User: How can an antibody grip a surface where arginines, acidic residues and nonpolar side chains lie close together? My target is a type II toxin-antitoxin system HicA family toxin from Synergistota.

Target: MSPTLPRLTGAEMIAFLKRCGFRRTRQRGSHVVMENDDGRVTVVPLHEGKTLGTGILKTILKSAGIAEDELRR

Starting antibody Fv: VH: EVQLQQSGAELVRPGALVKLSCKASGFTFTKSTMHWVKQRPEQGLEWIGRIYPRIGQAIYDPKFQGKASITADTSSNTAYLQLSSLTSEDTAVYYCARAKGKGSGGATDYWGQGTSVTVSS VL: DIQMTQSPASLSVSVGETVTITCRASENILKFLAWYQQKQGKSPQLLVYAADKLYDGVPSRFSGSGSGTQYSLKINSLQSEDFGNYYCQHLDPAFPITFGGGTKLEIK

This is the structural model for those sequences.
């Protein structure tokens, strides 16, 4: 049985990415761009109160180069 | 000194498979992002994909899904590009490149010398 | 996908002239744009990143500018070693990375 991914809002995902060494650098409408010191970049949709879909959450992590297990910690 | 040393030229038949290598030195390979770029003769540049060697996860342009496989070996500081089911459209020079770090947005500052792949029937 | 329209496709100019190459993106790419030079038989070399930041060691006669969907590379006082091909590249992480079609710069 695989553990399910946590349900996070865009704001919660941004906070998680900040703990992983990312910072917000740019924003296009509701989409927040996050970068780290290694030059990795990902984009988080930020919609008040809405949780991210599982597909979007996985895409954010993949683009950031972050293993899904790091989110479960 | 940053260096990306690519493997030698390949002459292969259609339908074959080829695996190209890119050996890195002069930087921390596991902290890097490595890109692969295709350039057909007398044509522009096409992005194939990138890999984060630390976790071994690759991201591809949809056009190269199923064609390209990007891997990395952190013990030898080497990135690989495997191309399958080769056709004449795969005849090109293939470059590896390293993403510049902080503030770059992912721009690539060091490029390998390129590997020529010729698919001949 | 973001389409990058690079112009001109080629131009022929004299040493000492000023050249401007442009890239237009189909979407706002938030200055996630780089410029590369590729001399014949060589690998590409980074000139400008983040739309307007000059890469270390690149001569100051090169400069990048733009925002939103419109970006330019300018070469002041063109030198003979500047001939070759120039490419823009968008790097917006919401889309697959693409290159512009390239500009061949020929010296008269």
């Amino acid at each position: 049985m695989s553990p399910t991914l946590p349900r996070l809002t865009g704001a919660e995902m941004i906070a998680f990415l900040k703990r992983c060494g990312f910072r917000r650098t740019r924003q296009r409408g509701s989409h927040v761009v996050m970068e780290n010191d290694d030059g990795r970049v990902t984009v988080v949709p930020l919609h008040e109160g809405k949780t991210l879909g599982t597909g979007i959450l996985k895409t954010i992590l993949k683009s950031a180069g972050i293993a899904e297990d790091e989110l479960r910690r | 000194e940053v260096q990306l040393q690519q493997s030698g030229a390949e002459l292969v038949r259609p339908g074959a498979l080829v695996k190209l290598s890119c050996k890195a030195s002069g930087f921390t390979f596991t902290k890097s992002t490595m890109h692969w770029v295709k350039q057909r003769p007398e044509q522009g540049l096409e992005w194939i994909g990138r890999i984060y060697p630390r976790i071994g996860q690759a991201i591809y342009d949809p056009k190269f899904q199923g064609k390209a496989s990007i891997t990395a070996d952190t013990s030898s500081n080497t990135a690989y590009l495997q191309l399958s089911s080769l056709t004449s459209e795969d005849t090109a020079v293939y470059y590896c490149a390293r993403a510049k770090g902080k503030g770059s947005g992912g721009a690539t500052d060091y490029w390998g010398q390129g590997t020529s792949v010729t698919v001949s029937s | 996908d973001i389409q990058m329209t690079q112009s001109p496709a080629s131009l022929s100019v004299s040493v000492g002239e000023t050249v401007t190459i442009t890239c237009r993106a189909s979407e706002n790419i938030l200055k996630f744009l780089a410029w590369y030079q590729q001399k014949q038989g060589k690998s590409p070399q980074l000139l400008v990143y983040a739309a307007d930041k000059l890469y270390d060691g690149v001569p100051s006669r090169f400069s990048g500018s733009g925002s939103g969907t419109q970006y330019s590379l300018k070469i002041n006082s063109l030198q003979s070693e500047d001939f070759g091909n120039y490419y823009c590249q968008h790097l917006d992480p919401a889309f697959p990375i693409t290159f512009g079609g390239g500009t061949k710069l020929e010296i008269k």

Reply: It has to cover the nonpolar groups without leaving buried charges unpaired. Every structure and binding outcome discussed here is computed, not measured. Numbering runs sequentially along each chain. Antibody residues are marked heavy or light, and all others belong to the target.

User: What does heavy G103→A do in the first round?

Reply: It is predicted to be tolerated, ranking about level, so the parent sequence, the best design so far, stays. This CDR-H3 glycine has no steady contact, while alanine grazes target E35. Elsewhere, heavy R54 loses its salt bridge to E70, and heavy K102 its backbone hydrogen bond to D37.

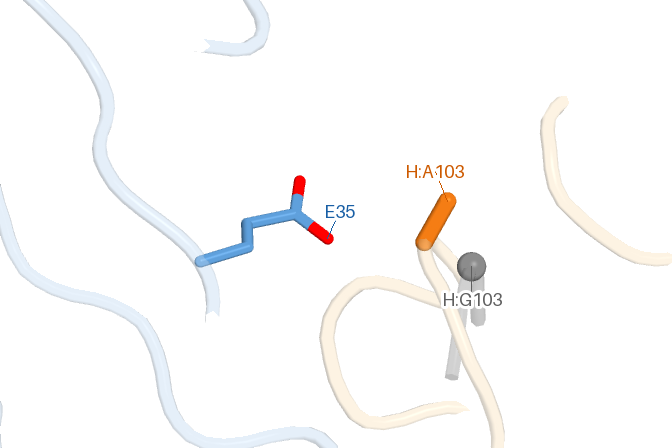
Heavy G103→A near target E35, with the old side chain gray, the new one orange and the target blue. Throughout, dashed lines are the polar contacts of just the one model drawn; the text goes by what most predictions agree on, which may be fewer bonds.

User: And light F95→P?

Reply: It ranks lower and is dropped. This CDR-L3 phenylalanine only brushes target R28, yet the proline variant cannot be placed reliably. Proline may distort the loop backbone.

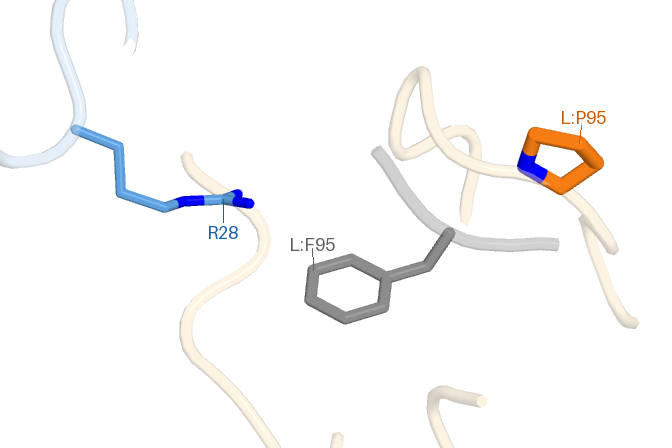
Light F95→P beside target R28.

User: What about heavy R50→Y/I55→Y?

Reply: The pair is predicted to weaken binding and is discarded. In CDR-H2, heavy R50 skims target S63, while heavy I55 rests against G65 and I66. The variant's binding position is uncertain, and neither substitution can be blamed alone.

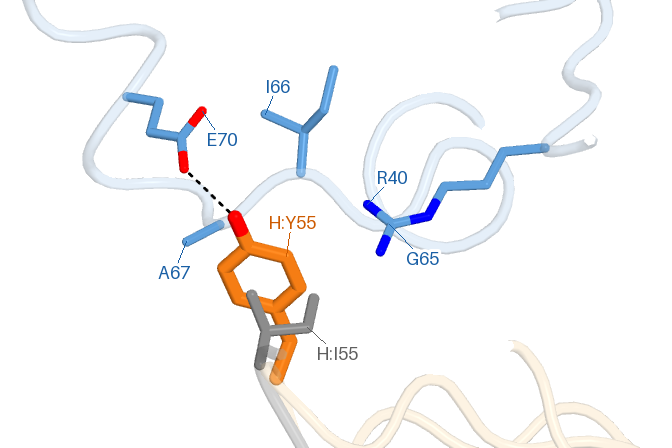
Heavy I55→Y with target R40, G65, I66, A67 and E70.

User: How does heavy G101→Q fare?

Reply: It is expected to hurt, so glycine stays. That glycine lightly touches the target's D37, D38 and G39 loop. Glutamine yields no dependable model of the complex, perhaps because CDR-H3 needs a small or flexible residue here.

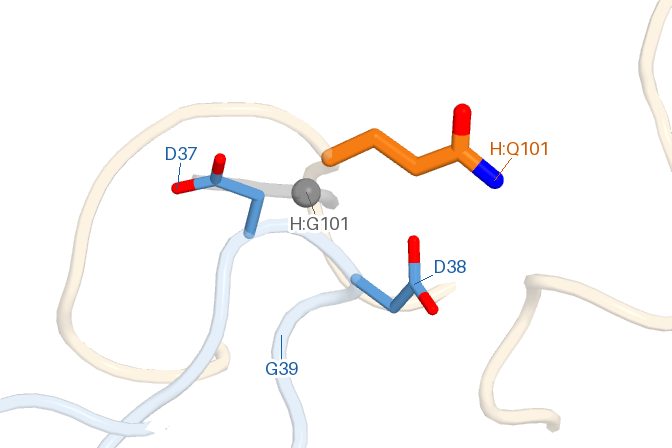
Heavy G101→Q by target D37, D38 and G39.

User: What happens with heavy Q57→Y/light D92→E?

Reply: This variant ranks lower and is set aside. In the parent sequence, heavy Q57 lies against target K62, and light D92 forms a salt bridge with R28. The new contacts are too uncertain to read, and the two effects cannot be separated.

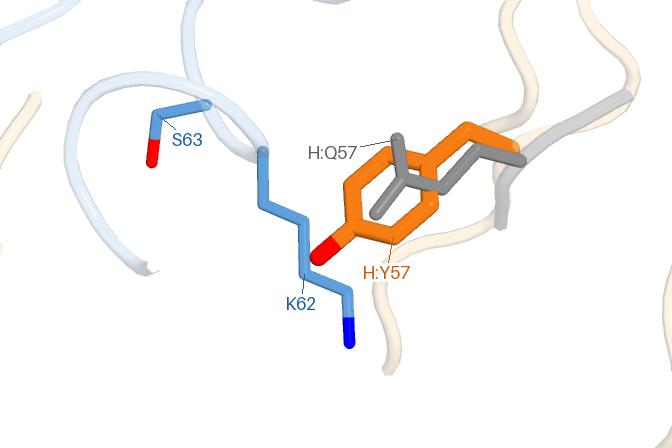
Heavy Q57→Y, laid onto the earlier design's pose, near target K62 and S63.

User: And heavy R50→Y/light F95→V?

Reply: It is predicted to bind more weakly and is not kept. The original residues make only glancing contact with target S63 and R28, respectively, and the variant has no reliable placement. These contacts do not explain the loss.

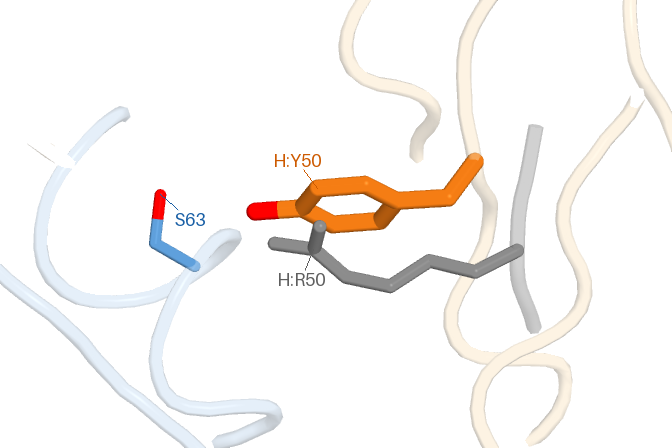
Heavy R50→Y next to target S63.

User: What comes of heavy Y52→E/light F32→Q?

Reply: The combination is predicted to be damaging and is rejected. Heavy Y52 sits against target R40, S63 and G65 and hydrogen-bonds to the S63 backbone, while light F32 covers R26, V33 and V41. Without the two rings, no convincing complex emerges, plausibly because flexible polar side chains cannot replace their broad surfaces.

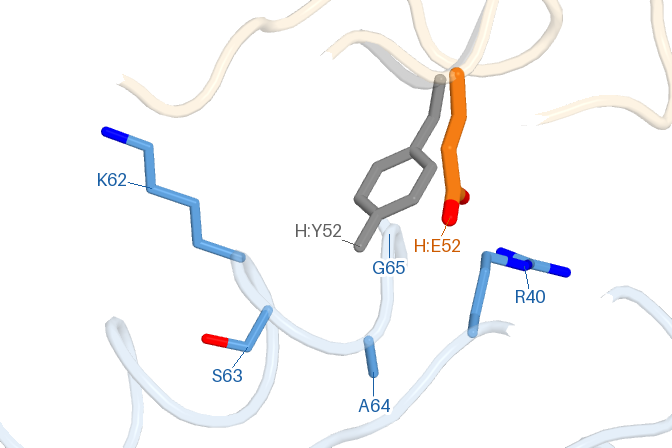
Heavy Y52→E, overlaid on the earlier design's pose, with target R40, S63 and G65.

User: What about light L30→M?

Reply: It ranks about the same, so leucine stays. Either residue at this CDR-L1 position lies against target R26 and R28 and hydrogen-bonds to R26 through its own backbone, a bond that needs no particular side chain.

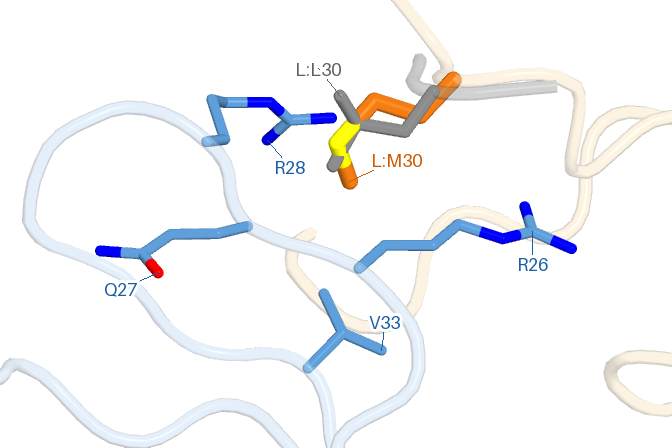
Light L30→M among target R26, Q27, R28 and V33.

User: And heavy Y52→R by itself?

Reply: It is predicted to weaken binding, and tyrosine is retained. Tyrosine's fit against target R40, S63 and G65 gives way to an uncertain arrangement. Arginine might repel R40, but the glutamate-containing variant also ranks lower, so losing the ring is a plausible common cause.

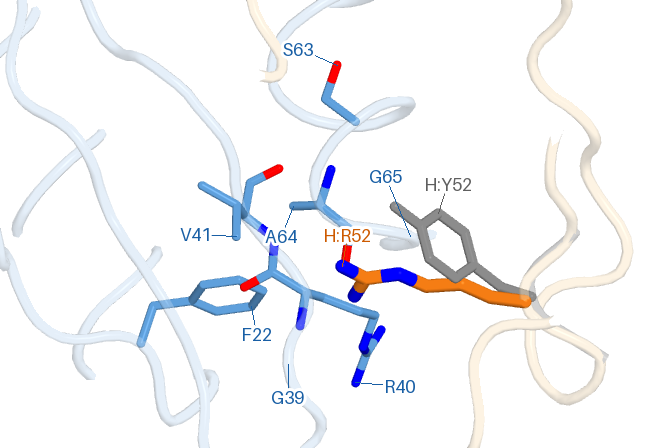
Heavy Y52→R, superposed on the earlier design's pose, with target residues including R40, S63 and G65.

User: What does light K31→E do?

Reply: It ranks higher and joins the parent sequence. Both lysine and glutamate merely graze target R26, so the likely reason is longer-range electrostatics: a negative charge replaces a positive one near the target's arginines.

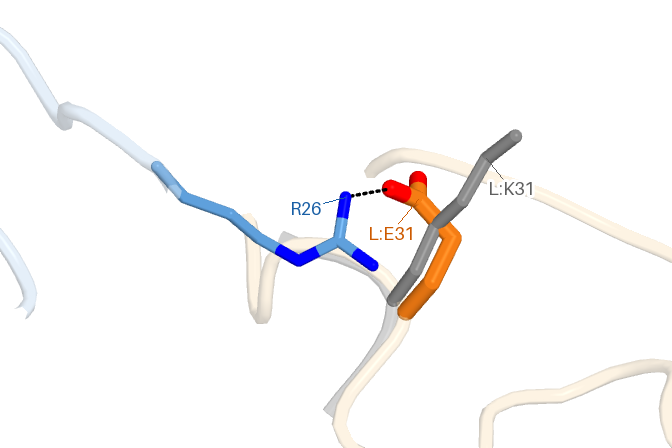
Light K31→E near target R26.

User: How about heavy A99→T/light A94→F?

Reply: The pair is predicted to be advantageous, and both are carried forward. Heavy A99 has no stable contact, whereas threonine meets target G39. Light A94 skims R28 and V43, whereas phenylalanine settles against V43 and T59. Light N28 also gains packing against R28, while heavy Y52 loses its packing with S63, and light F32 with R26. The larger side chains probably fill unused space, though neither earns the credit alone.

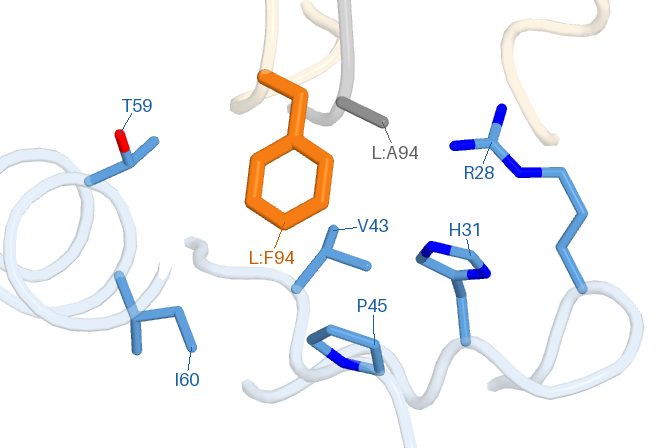
Light A94→F with target residues including V43, T59 and I60.

User: And light F32→K?

Reply: It ranks far lower, so phenylalanine remains. The ring covers target V33 and V41, while the lysine variant has no trustworthy bound position. A charge probably suits these valines poorly, and the earlier glutamine-containing variant is consistent with a need for nonpolar surface.

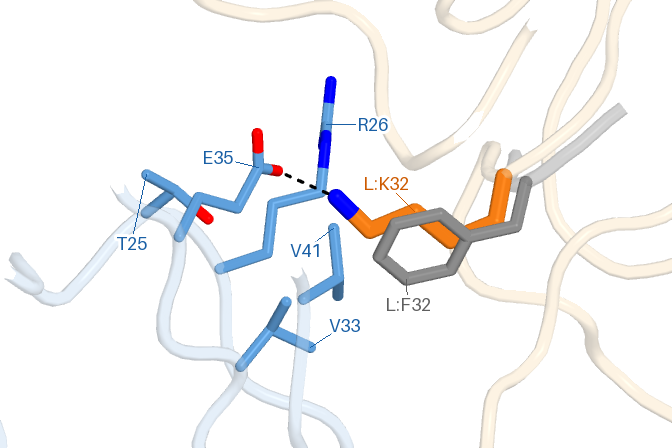
Light F32→K with target T25, R26, V33, E35 and V41.

User: What about heavy I55→V?

Reply: It is predicted to be tolerated, with no clear gain, and is not adopted. Valine keeps the contact with target G65 and trades I66 for A67. Smaller shifts occur elsewhere, including light F94 replacing light N28 against R28.

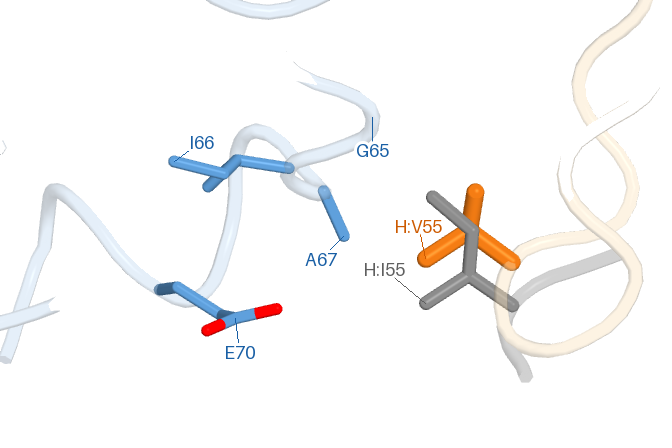
Heavy I55→V beside target G65, I66, A67 and E70.

User: What happens with light D92→F?

Reply: It is predicted to bind far more tightly and becomes the parent sequence. Aspartate's salt bridge to target R28 disappears and phenylalanine only brushes V43, so local contacts do not explain the gain. Across the interface, heavy T33 acquires hydrogen bonds to the backbone of D38 and G39. Meanwhile, heavy R54 loses its E70 salt bridge, heavy I55 its packing with I66, and heavy Q57 its packing with K62. This suggests that the whole antibody seats itself differently.

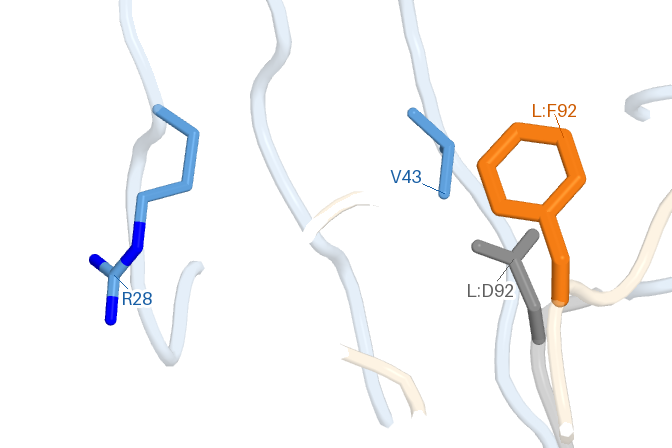
Light D92→F near target R28 and V43.

User: And heavy R50→Y/light L30→M?

Reply: This round is expected to hurt, and the parent sequence stands. Heavy position 50 still grazes target S63. Light M30 keeps leucine's backbone bond to R26 and contact with H31, adding R28 and V43. Light E31 gains a salt bridge to R26, but heavy T33 loses its hydrogen bond to G39. Since methionine is tolerated earlier and every variant containing heavy Y50 ranks lower, suspicion falls on the tyrosine, although it is never tried alone.

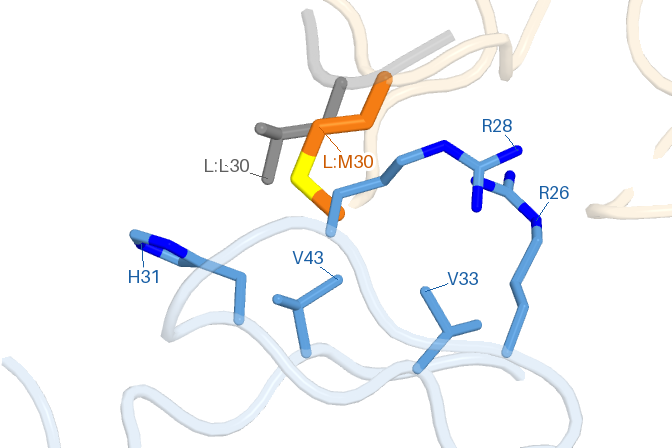
Light L30→M with target R26, R28, H31, V33 and V43.

User: Which design is best overall?

Reply: The one carrying heavy A99→T and light K31→E/D92→F/A94→F. It ranks far higher than the start, and its interface is predicted with confidence.

Final sequence: VH: EVQLQQSGAELVRPGALVKLSCKASGFTFTKSTMHWVKQRPEQGLEWIGRIYPRIGQAIYDPKFQGKASITADTSSNTAYLQLSSLTSEDTAVYYCARTKGKGSGGATDYWGQGTSVTVSS VL: DIQMTQSPASLSVSVGETVTITCRASENILEFLAWYQQKQGKSPQLLVYAADKLYDGVPSRFSGSGSGTQYSLKINSLQSEDFGNYYCQHLFPFFPITFGGGTKLEIK

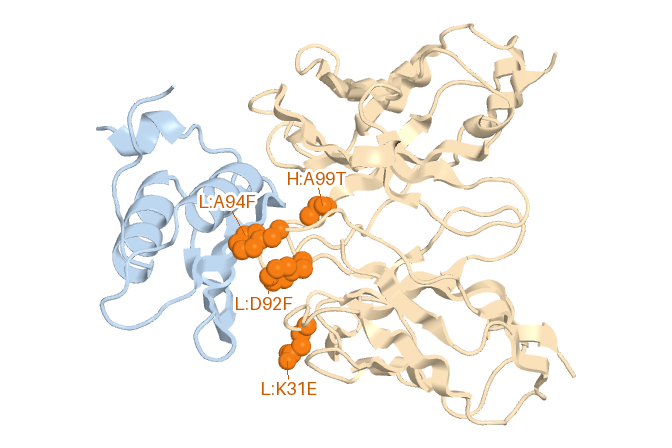
The final complex, with the target pale blue, the antibody pale orange and side chains that differ from the start as orange spheres.

User: So what does this target want from a binder?

Reply: The predictions favor nonpolar cover for the target's V33, V41, V43 and I60, supplied by light F32, P93 and F94. Beside that patch, they favor an acid at light 31, which pairs with R28 in the final model. At light 92, however, they prefer phenylalanine to a salt-bridging aspartate, so not every charge pair is worth keeping.

On the heavy chain, they favor tyrosine at 52 against target R40, S63 and G65, and accept either isoleucine or valine at 55. The target's acidic loop has polar partners in the final model: heavy T33 bonds to its backbone, heavy T99 meets G39, and heavy R54 and K102 pair with D38 and D37, respectively.

The predictions disfavor lysine at light 32, arginine at heavy 52, proline at light 95 and glutamine at heavy 101. Less certainly, they also argue against tyrosine at heavy 50.